Q: The target is a SHOCT domain-containing protein from Rhizophagus.

Target sequence: MGDLHQKLSELRTCFDDGLINETEYETARNCVLEFWATSPPQPEKSFWQKLYDKAVYLKDKFMENIVRPILDRLNRLLIGN

Starting minibinder sequence: PSLKEQLRELVRLVYSVVEDMLEALRTGSMAIAQRGINKLYELGAFATRLANQIDPEAAREAKRSFERIMEEVE

Backbone model:
């Protein structure tokens, strides 16, 4: 997906710099878009990969929403708040 | 153990859940995945108990946050 953006940007730069004419630009652009549109779909994540990704998401949320507030309160107690 | 040491243990337990899920992914083992899920419930209880040692407001906040996180995951 990001590769498509890079390829189209390179073509536009070539056209803007005068390295290719408008017809060449349009032809190359259409070829890039056709290739992208006909590319095989990306494989779906497996059940196990989805589960692991959910665990990582949960870990990040737990660290942000539970651990950090508790640490902040604890630090206030240690400083004498 | 000190409150700071208890917090460190809580963090270790959180990462242990992630490690269990990675091992379950590598082996295809539901038993290992269940071990990690059981640790999630321990996390909630542990965080609430730790926060209550600080003050009751912290315990309430920790419990509410845990319940919200579990709703998002499920």
């Amino acid at each position: 997906m990001g590769d498509l953006h890079q390829k189209l940007s390179e073509l536009r730069t070539c056209f803007d710099d005068g390295l290719i004419n408008e017809t060449e630009y349009e032809t190359a652009r259409n070829c890039v878009l056709e290739f992208w549109a006909t590319s095989p779909p990306q494989p779906e994540k497996s059940f196990w990969q989805k589960l692991y990704d959910k665990a990582v998401y949960l870990k990040d949320k737990f660290m942000e929403n539970i651990v950090r507030p508790i640490l902040d309160r604890l630090n206030r107690l240690l400083i004498g708040n | 153990p000190s409150l700071k040491e208890q917090l460190r243990e809580l963090v270790r337990l959180v990462y242990s859940v992630v490690e269990d899920m990675l091992e379950a992914l590598r082996t295809g083992s539901m038993a290992i995945a269940q071990r990690g899920i059981n640790k999630l419930y321990e996390l909630g209880a542990f965080a609430t108990r730790l926060a209550n040692q600080i003050d009751p407001e912290a315990a309430r906040e920790a419990k509410r946050s845990f319940e919200r996180i579990m709703e998002e995951v499920e």

Structures and outcomes alike are computed rather than measured, with each edit's effect inferred from the predicted interface.

The first trial puts leucine in place of the binder's Ala58. What happens?

A: Ala58, on the third helix, rests against the target's Arg73. The edit comes out ahead in the prediction and becomes the running best. Leucine keeps that contact and also reaches the target's Pro69 and Ile70, although binder Glu61 loses its salt bridge to Arg73. The longer side chain probably covers nonpolar surface that alanine leaves open.

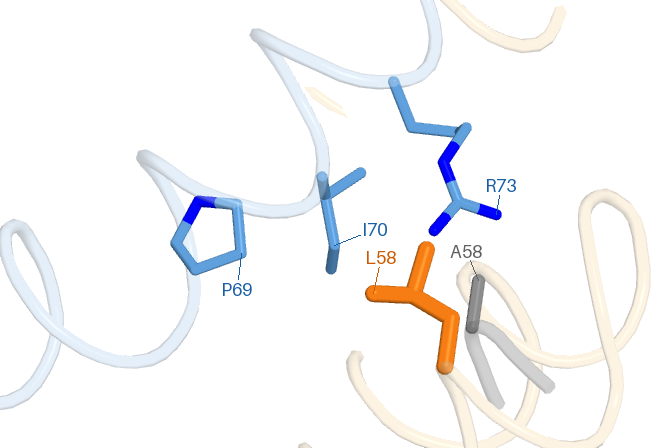
Leucine in place of Ala58 beside target Pro69, Ile70 and Arg73, with the old side chain gray, the new one orange and target residues blue. Here and below, any dashes link polar atoms that lie close in one sampled model; the discussion ignores those that don't recur across predictions.

Q: What about histidine in place of the binder's Ser65?

A: Ser65, also on the third helix, touches the target's Ile66. The prediction is about level, so the running best stands. Histidine meets target Asn65 as well as Ile66, while binder Leu58 loses target Pro69. The gain and loss may offset each other.

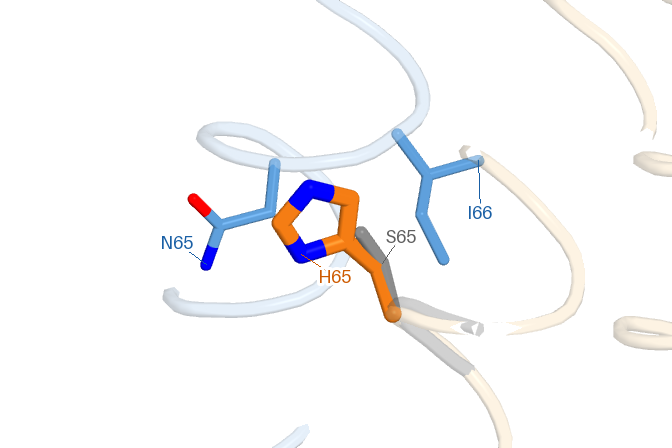
Histidine in place of Ser65 near target Asn65 and Ile66, with the old binder laid onto the new pose.

Q: And alanine in place of the binder's Leu43?

A: Leu43 sits on the second helix against the target's Phe62. Alanine comes out ahead and is carried forward. It still touches Phe62, and binder Leu40 shifts from target Leu58 toward that ring. Binder Val18 gains target Val56, though some contacts elsewhere lapse. A smaller side chain may let the helices settle more comfortably around Phe62.

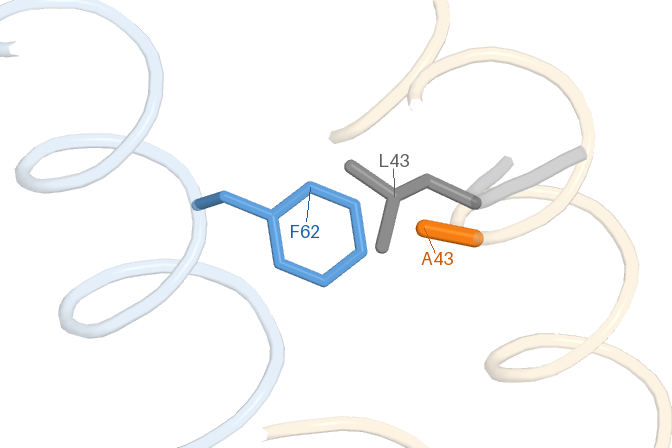
Alanine in place of Leu43, beside target Phe62.

Q: How does the binder fare with aspartate in place of Val18 and glutamine in place of Phe66?

A: Val18, on the first helix, contacts the target's Tyr52, Val56 and Lys59, while Phe66, on the third, contacts its Phe62 and Ile66. The pair comes out far behind and is dropped. Aspartate forms a salt bridge with Lys59 but loses Tyr52 and Val56, and glutamine only grazes its partners. The charge pair apparently cannot repay the lost hydrophobic packing, though the cost cannot be assigned to either edit alone.

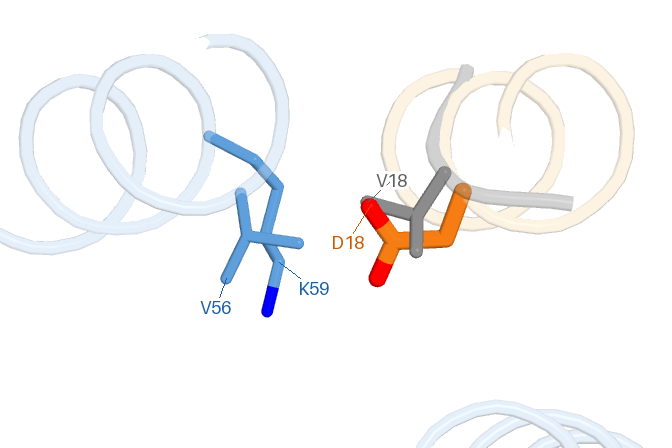
Aspartate in place of Val18 near target Val56 and Lys59, with the old binder laid onto the new pose.

Q: What does isoleucine in place of the binder's Ala51 do?

A: Ala51, on the second helix, lies against the target's Ile70. This variant falls far behind in the prediction and is set aside. It has no reliable placement on the target, so its contacts cannot be read. One possibility is that a branched side chain cannot fit where alanine's methyl group sits.

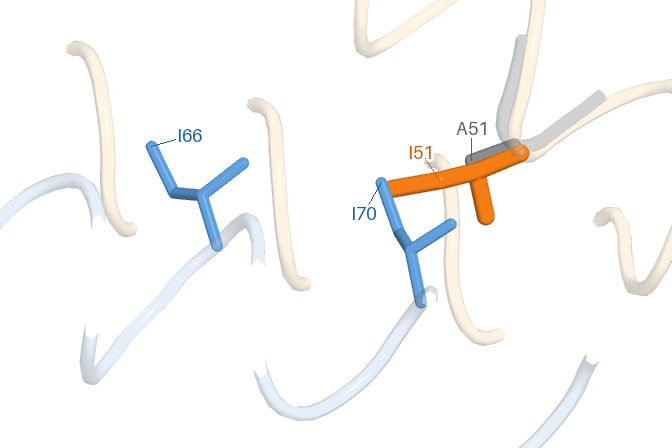
Isoleucine in place of Ala51 near target Ile66 and Ile70, with the variant laid onto the earlier design's pose.

Q: Suppose the binder has glutamine in place of Leu7?

A: Leu7, on the first helix, meets the target's Leu71. Glutamine comes out behind, so leucine stays. The Leu71 contact persists, but a polar amide is probably a poorer partner for that oily side chain, which offers no hydrogen bonds to replace those made with water.

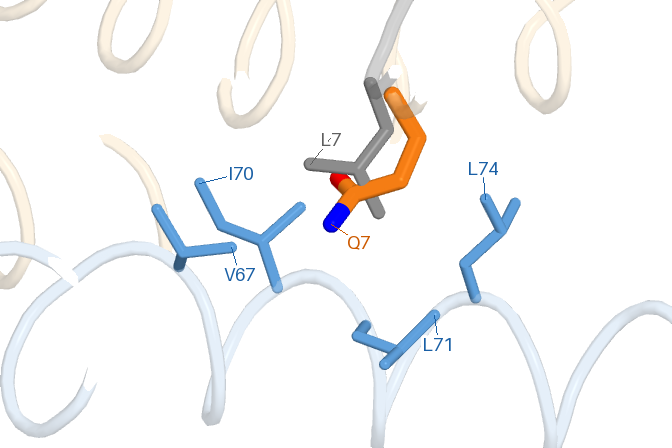
Glutamine in place of Leu7, with target Val67, Ile70, Leu71 and Leu74.

Q: What comes of phenylalanine in place of the binder's Leu58?

A: That leucine touches the target's Pro69, Ile70 and Arg73. The prediction puts phenylalanine behind the running best, and it is not kept. The ring reaches the same residues, but target Ile70 loses binder Ala51 and gains binder Leu7. Leucine seems to be the better size, reaching further than alanine without disturbing its neighbours as a rigid ring may.

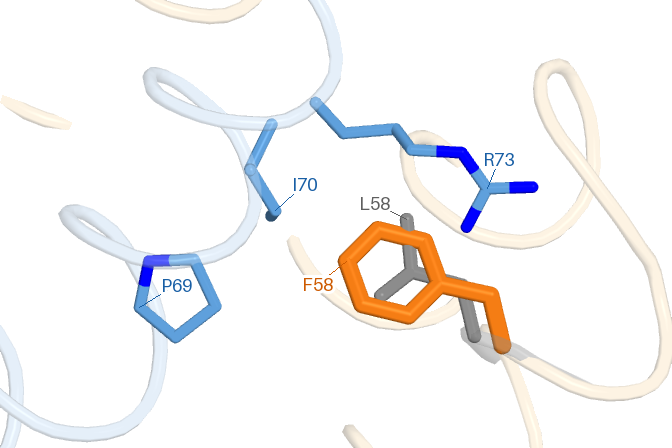
Phenylalanine in place of binder Leu58 near target Pro69, Ile70 and Arg73, with the old binder laid onto the new pose.

Q: How about leucine in place of the binder's Met30, together with valine in place of its Ala51?

A: Both are on the second helix, Met30 against the target's Phe47 and Trp48, and Ala51 against its Ile70. The variant comes out far behind and is discarded. Its position on the target is too uncertain to describe. Valine branches as isoleucine does, so crowding at binder position 51 is plausible, but the Met30 edit could contribute too.

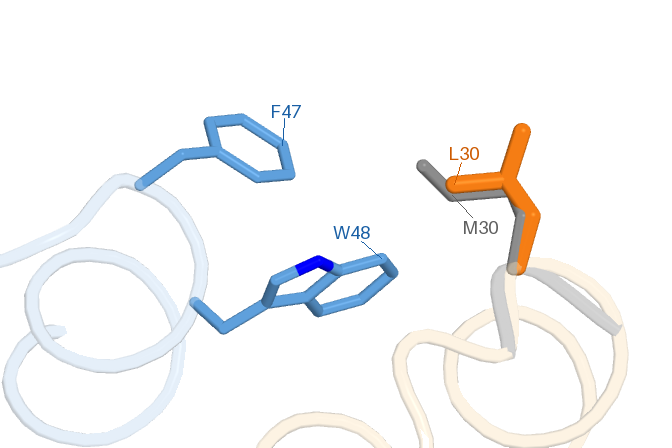
Leucine in place of Met30 near target Phe47 and Trp48, with the variant laid onto the earlier design's pose.

Q: And glycine in place of the binder's Val11?

A: Val11, on the first helix, leans on the target's Met63. Glycine ends up behind, leaving the running best unchanged. It makes no lasting target contact, although binder Val14 picks up Met63. Removing the side chain likely costs packing, and glycine's flexibility may also weaken the helix.

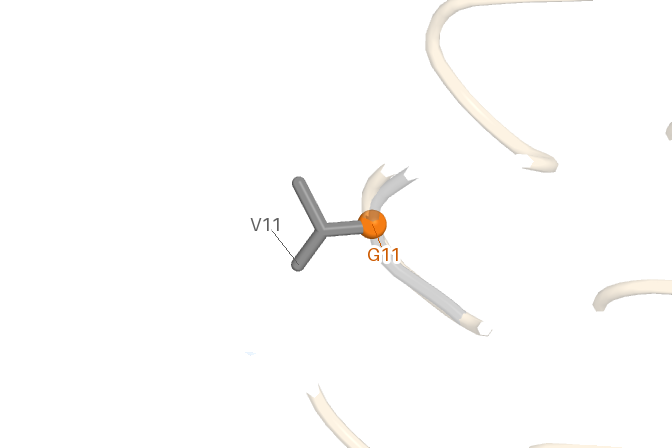
Glycine in place of Val11, with the old binder laid onto the new pose and no target residue close enough to draw.

Q: What follows from leucine in place of the binder's Ala24?

A: Ala24, late in the first helix, sits against the target's Trp48. The edit lands far behind in the prediction and is dropped. Leucine still touches Trp48, but binder Val18 loses target Val56 and binder Met21 loses target Leu51. The extra bulk may prop this end of the helix away from the target.

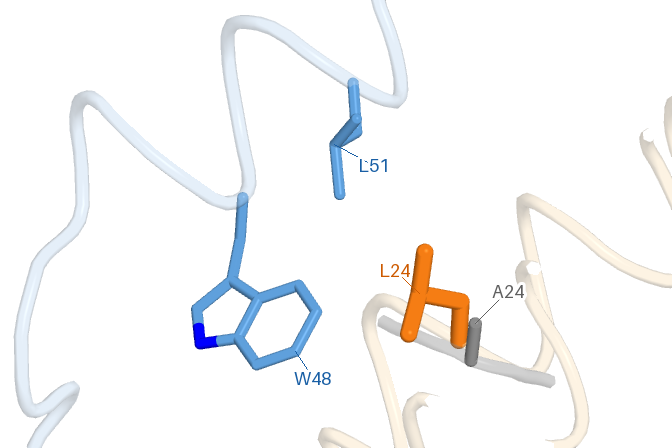
Leucine in place of Ala24 near target Trp48 and Leu51, with the old binder laid onto the new pose.

Q: What if the binder takes methionine in place of Lys4 and glutamine in place of Glu74?

A: Lys4, early in the first helix, only brushes the target's Leu74 and Asn75. Glu74, at the binder's tip, has no consistent partner on the target. Together the edits come out ahead, and both join the running best. Methionine lies against target Leu71 and Leu74, while glutamine stays free of the target. Binder Leu7 also gains target Ile70 and Leu74. An extended hydrophobic patch around methionine is the likelier explanation, but the trial does not separate the edits.

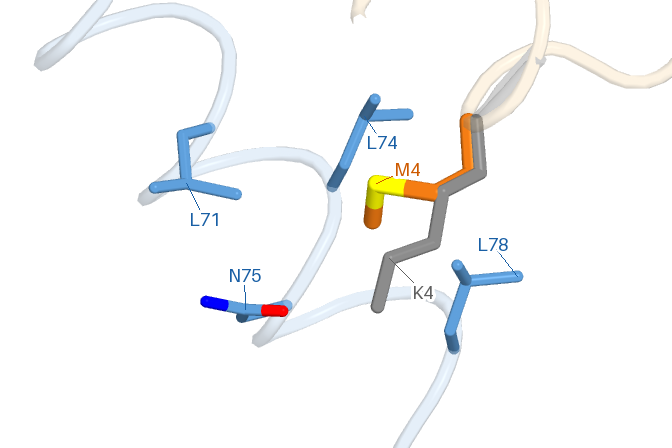
Methionine in place of Lys4, with target Leu71, Leu74, Asn75 and Leu78.

Q: How does alanine in place of the binder's Leu40 compare?

A: Leu40, on the second helix, makes only glancing contact with the target's Leu58 and Phe62. Alanine comes out ahead in the prediction, giving a new running best. It just skims target Leu58, which binder Met70 now reaches. Binder Val18 gains target Ala55, while binder Phe66 loses target Ile66. Trimming a bulky residue that contributes little may let others fit better.

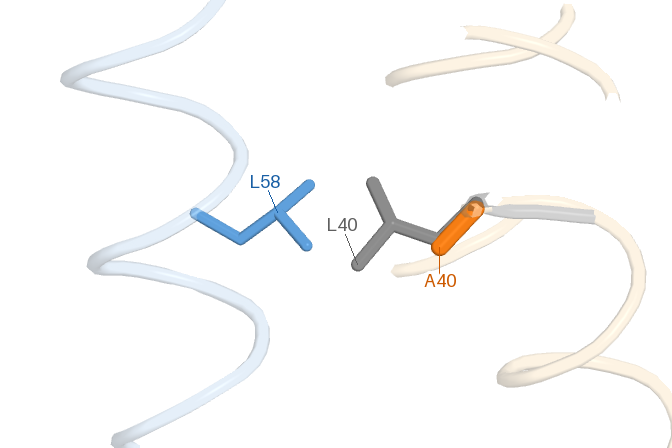
Alanine in place of Leu40 near target Leu58, with the old binder laid onto the new pose.

Q: And arginine in place of the binder's Asp55?

A: Asp55, in the loop between the second and third helices, forms a salt bridge with the target's Arg73. The result is roughly a tie, and aspartate stays. The new arginine lies against Arg73, bringing like charges together, and binder Ile54 also gains contact with it. The salt bridge may be worth little, or the added packing may make up for its loss.

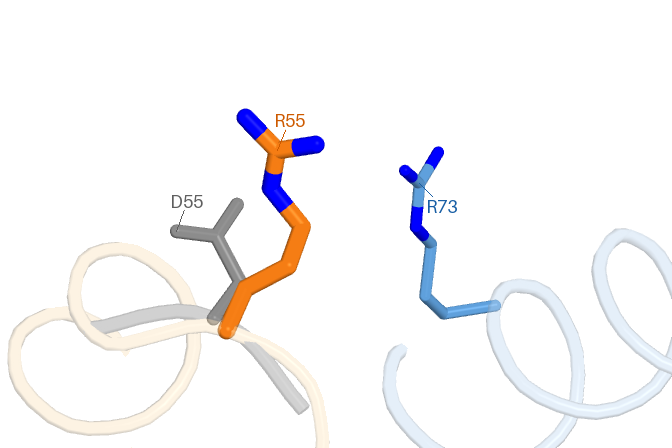
Arginine in place of Asp55, beside target Arg73.

Q: What about phenylalanine in place of the binder's Val18, with valine in place of its Phe66?

A: Val18 now touches the target's Tyr52, Ala55, Val56 and Lys59, and Phe66 touches its Phe62. The swap comes out behind and is not adopted. The new ring misses Tyr52, and the new valine meets target Ile66 instead of Phe62. Binder Met21 and Leu10 also lose Tyr52 and Phe62, respectively. Despite gains elsewhere, poorer coverage of these target aromatics may be the cost, and either edit could be responsible.

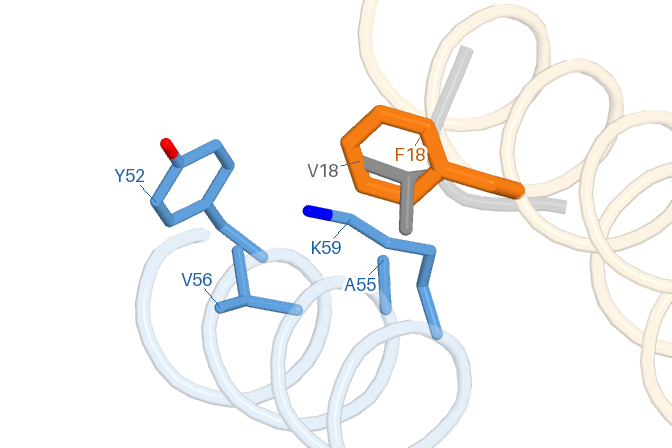
Phenylalanine in place of Val18, with target Tyr52, Ala55, Val56 and Lys59.

Q: How does isoleucine in place of Ala51 fare in the current running best?

A: The binder's Ala51 still rests on the target's Ile70. Once again isoleucine comes out far behind, and alanine is retained. No dependable arrangement of the complex emerges. The intervening edits seem not to have made room for a larger side chain here.

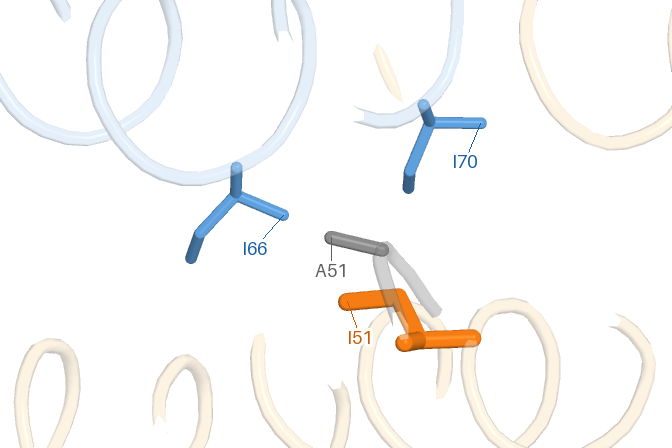
Isoleucine in place of Ala51, with target Ile66 and Ile70.

Q: What happens with isoleucine in place of the binder's Arg26 and valine in place of its Gly44?

A: Arg26, on the first helix, has no persistent target contact, and Gly44, on the second, scarcely reaches the target's Phe62. The prediction places the pair behind, so neither is kept. Neither new side chain adds a contact. Binder Leu7 and Val11 lose target Val67 and binder Val18 loses target Ala55, while binder Ala33 gains target Trp48. This suggests a shifted fit, but the contacts do not show which edit causes it.

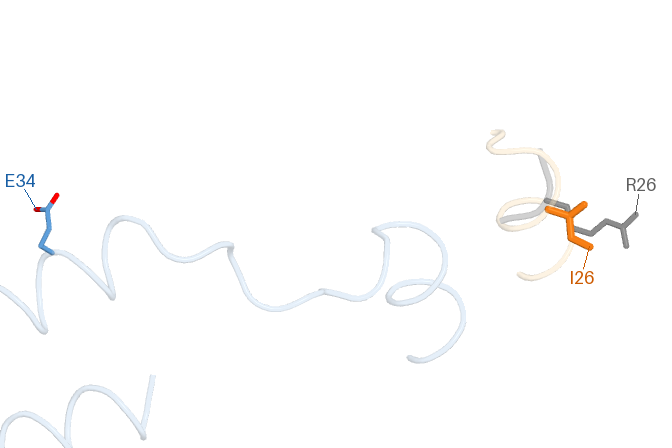
Isoleucine in place of Arg26, with target Glu34.

Q: And valine in place of the binder's Leu10?

A: Leu10, on the first helix, contacts the target's Phe62. The two designs come out about even, so the running best holds. Valine also reaches Phe62, and binder Phe66 regains target Ile66. Either nonpolar side chain appears to serve.

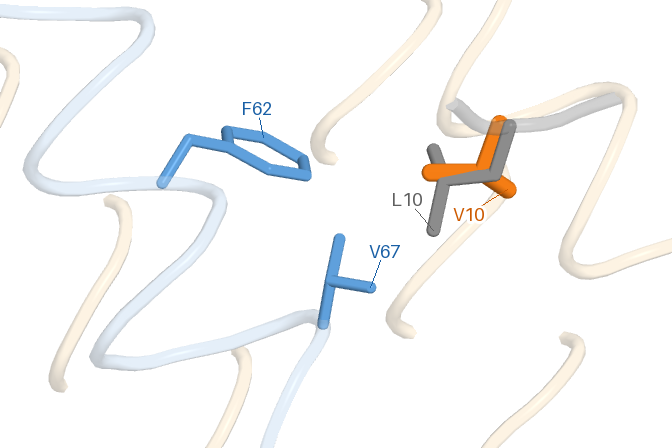
Valine in place of Leu10, with target Phe62 and Val67.

Q: Which design is best overall?

A: The one carrying Met4, Ala40, Ala43, Leu58 and Gln74. It comes out far ahead of the start, with a confidently predicted interface.

Its sequence is: PSLMEQLRELVRLVYSVVEDMLEALRTGSMAIAQRGINKAYEAGAFATRLANQIDPELAREAKRSFERIMEEVQ

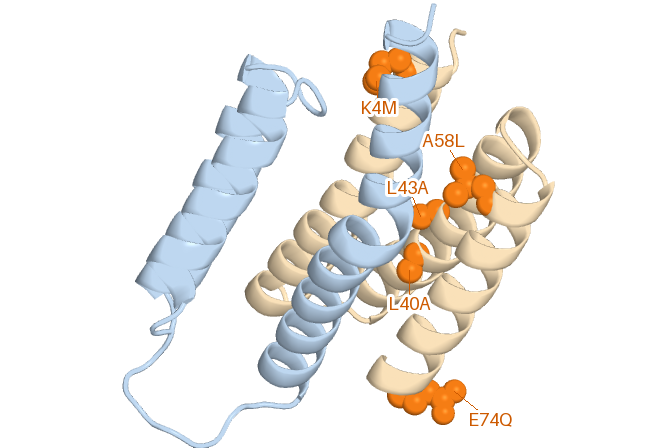
The whole final complex, with the target pale blue, the binder pale orange and side chains that differ from the start as orange spheres.

Q: What does this target want from a binder?

A: The predictions favor a long hydrophobic face fitted to the target's helical stretch from Phe47 to Leu74. On the binder's first helix, that means nonpolar Leu7, Val11 and Val18, probably helped by Met4, with leucine or valine at position 10. Binder Met30 and Phe66 meet target aromatics, though neither is tested alone. At binder position 58, leucine suits target Ile70 and Arg73 better than alanine or phenylalanine does.

Small residues matter too. The predictions prefer alanine at binder positions 40 and 43, near target Leu58 and Phe62, and especially at 24 and 51, facing target Trp48 and Ile70. Binder positions 55 and 65 appear more tolerant. The predictions argue against adding bulk at those alanines, putting polar residues or glycine in place of the hydrophobic contacts, and counting on a salt bridge to replace lost packing.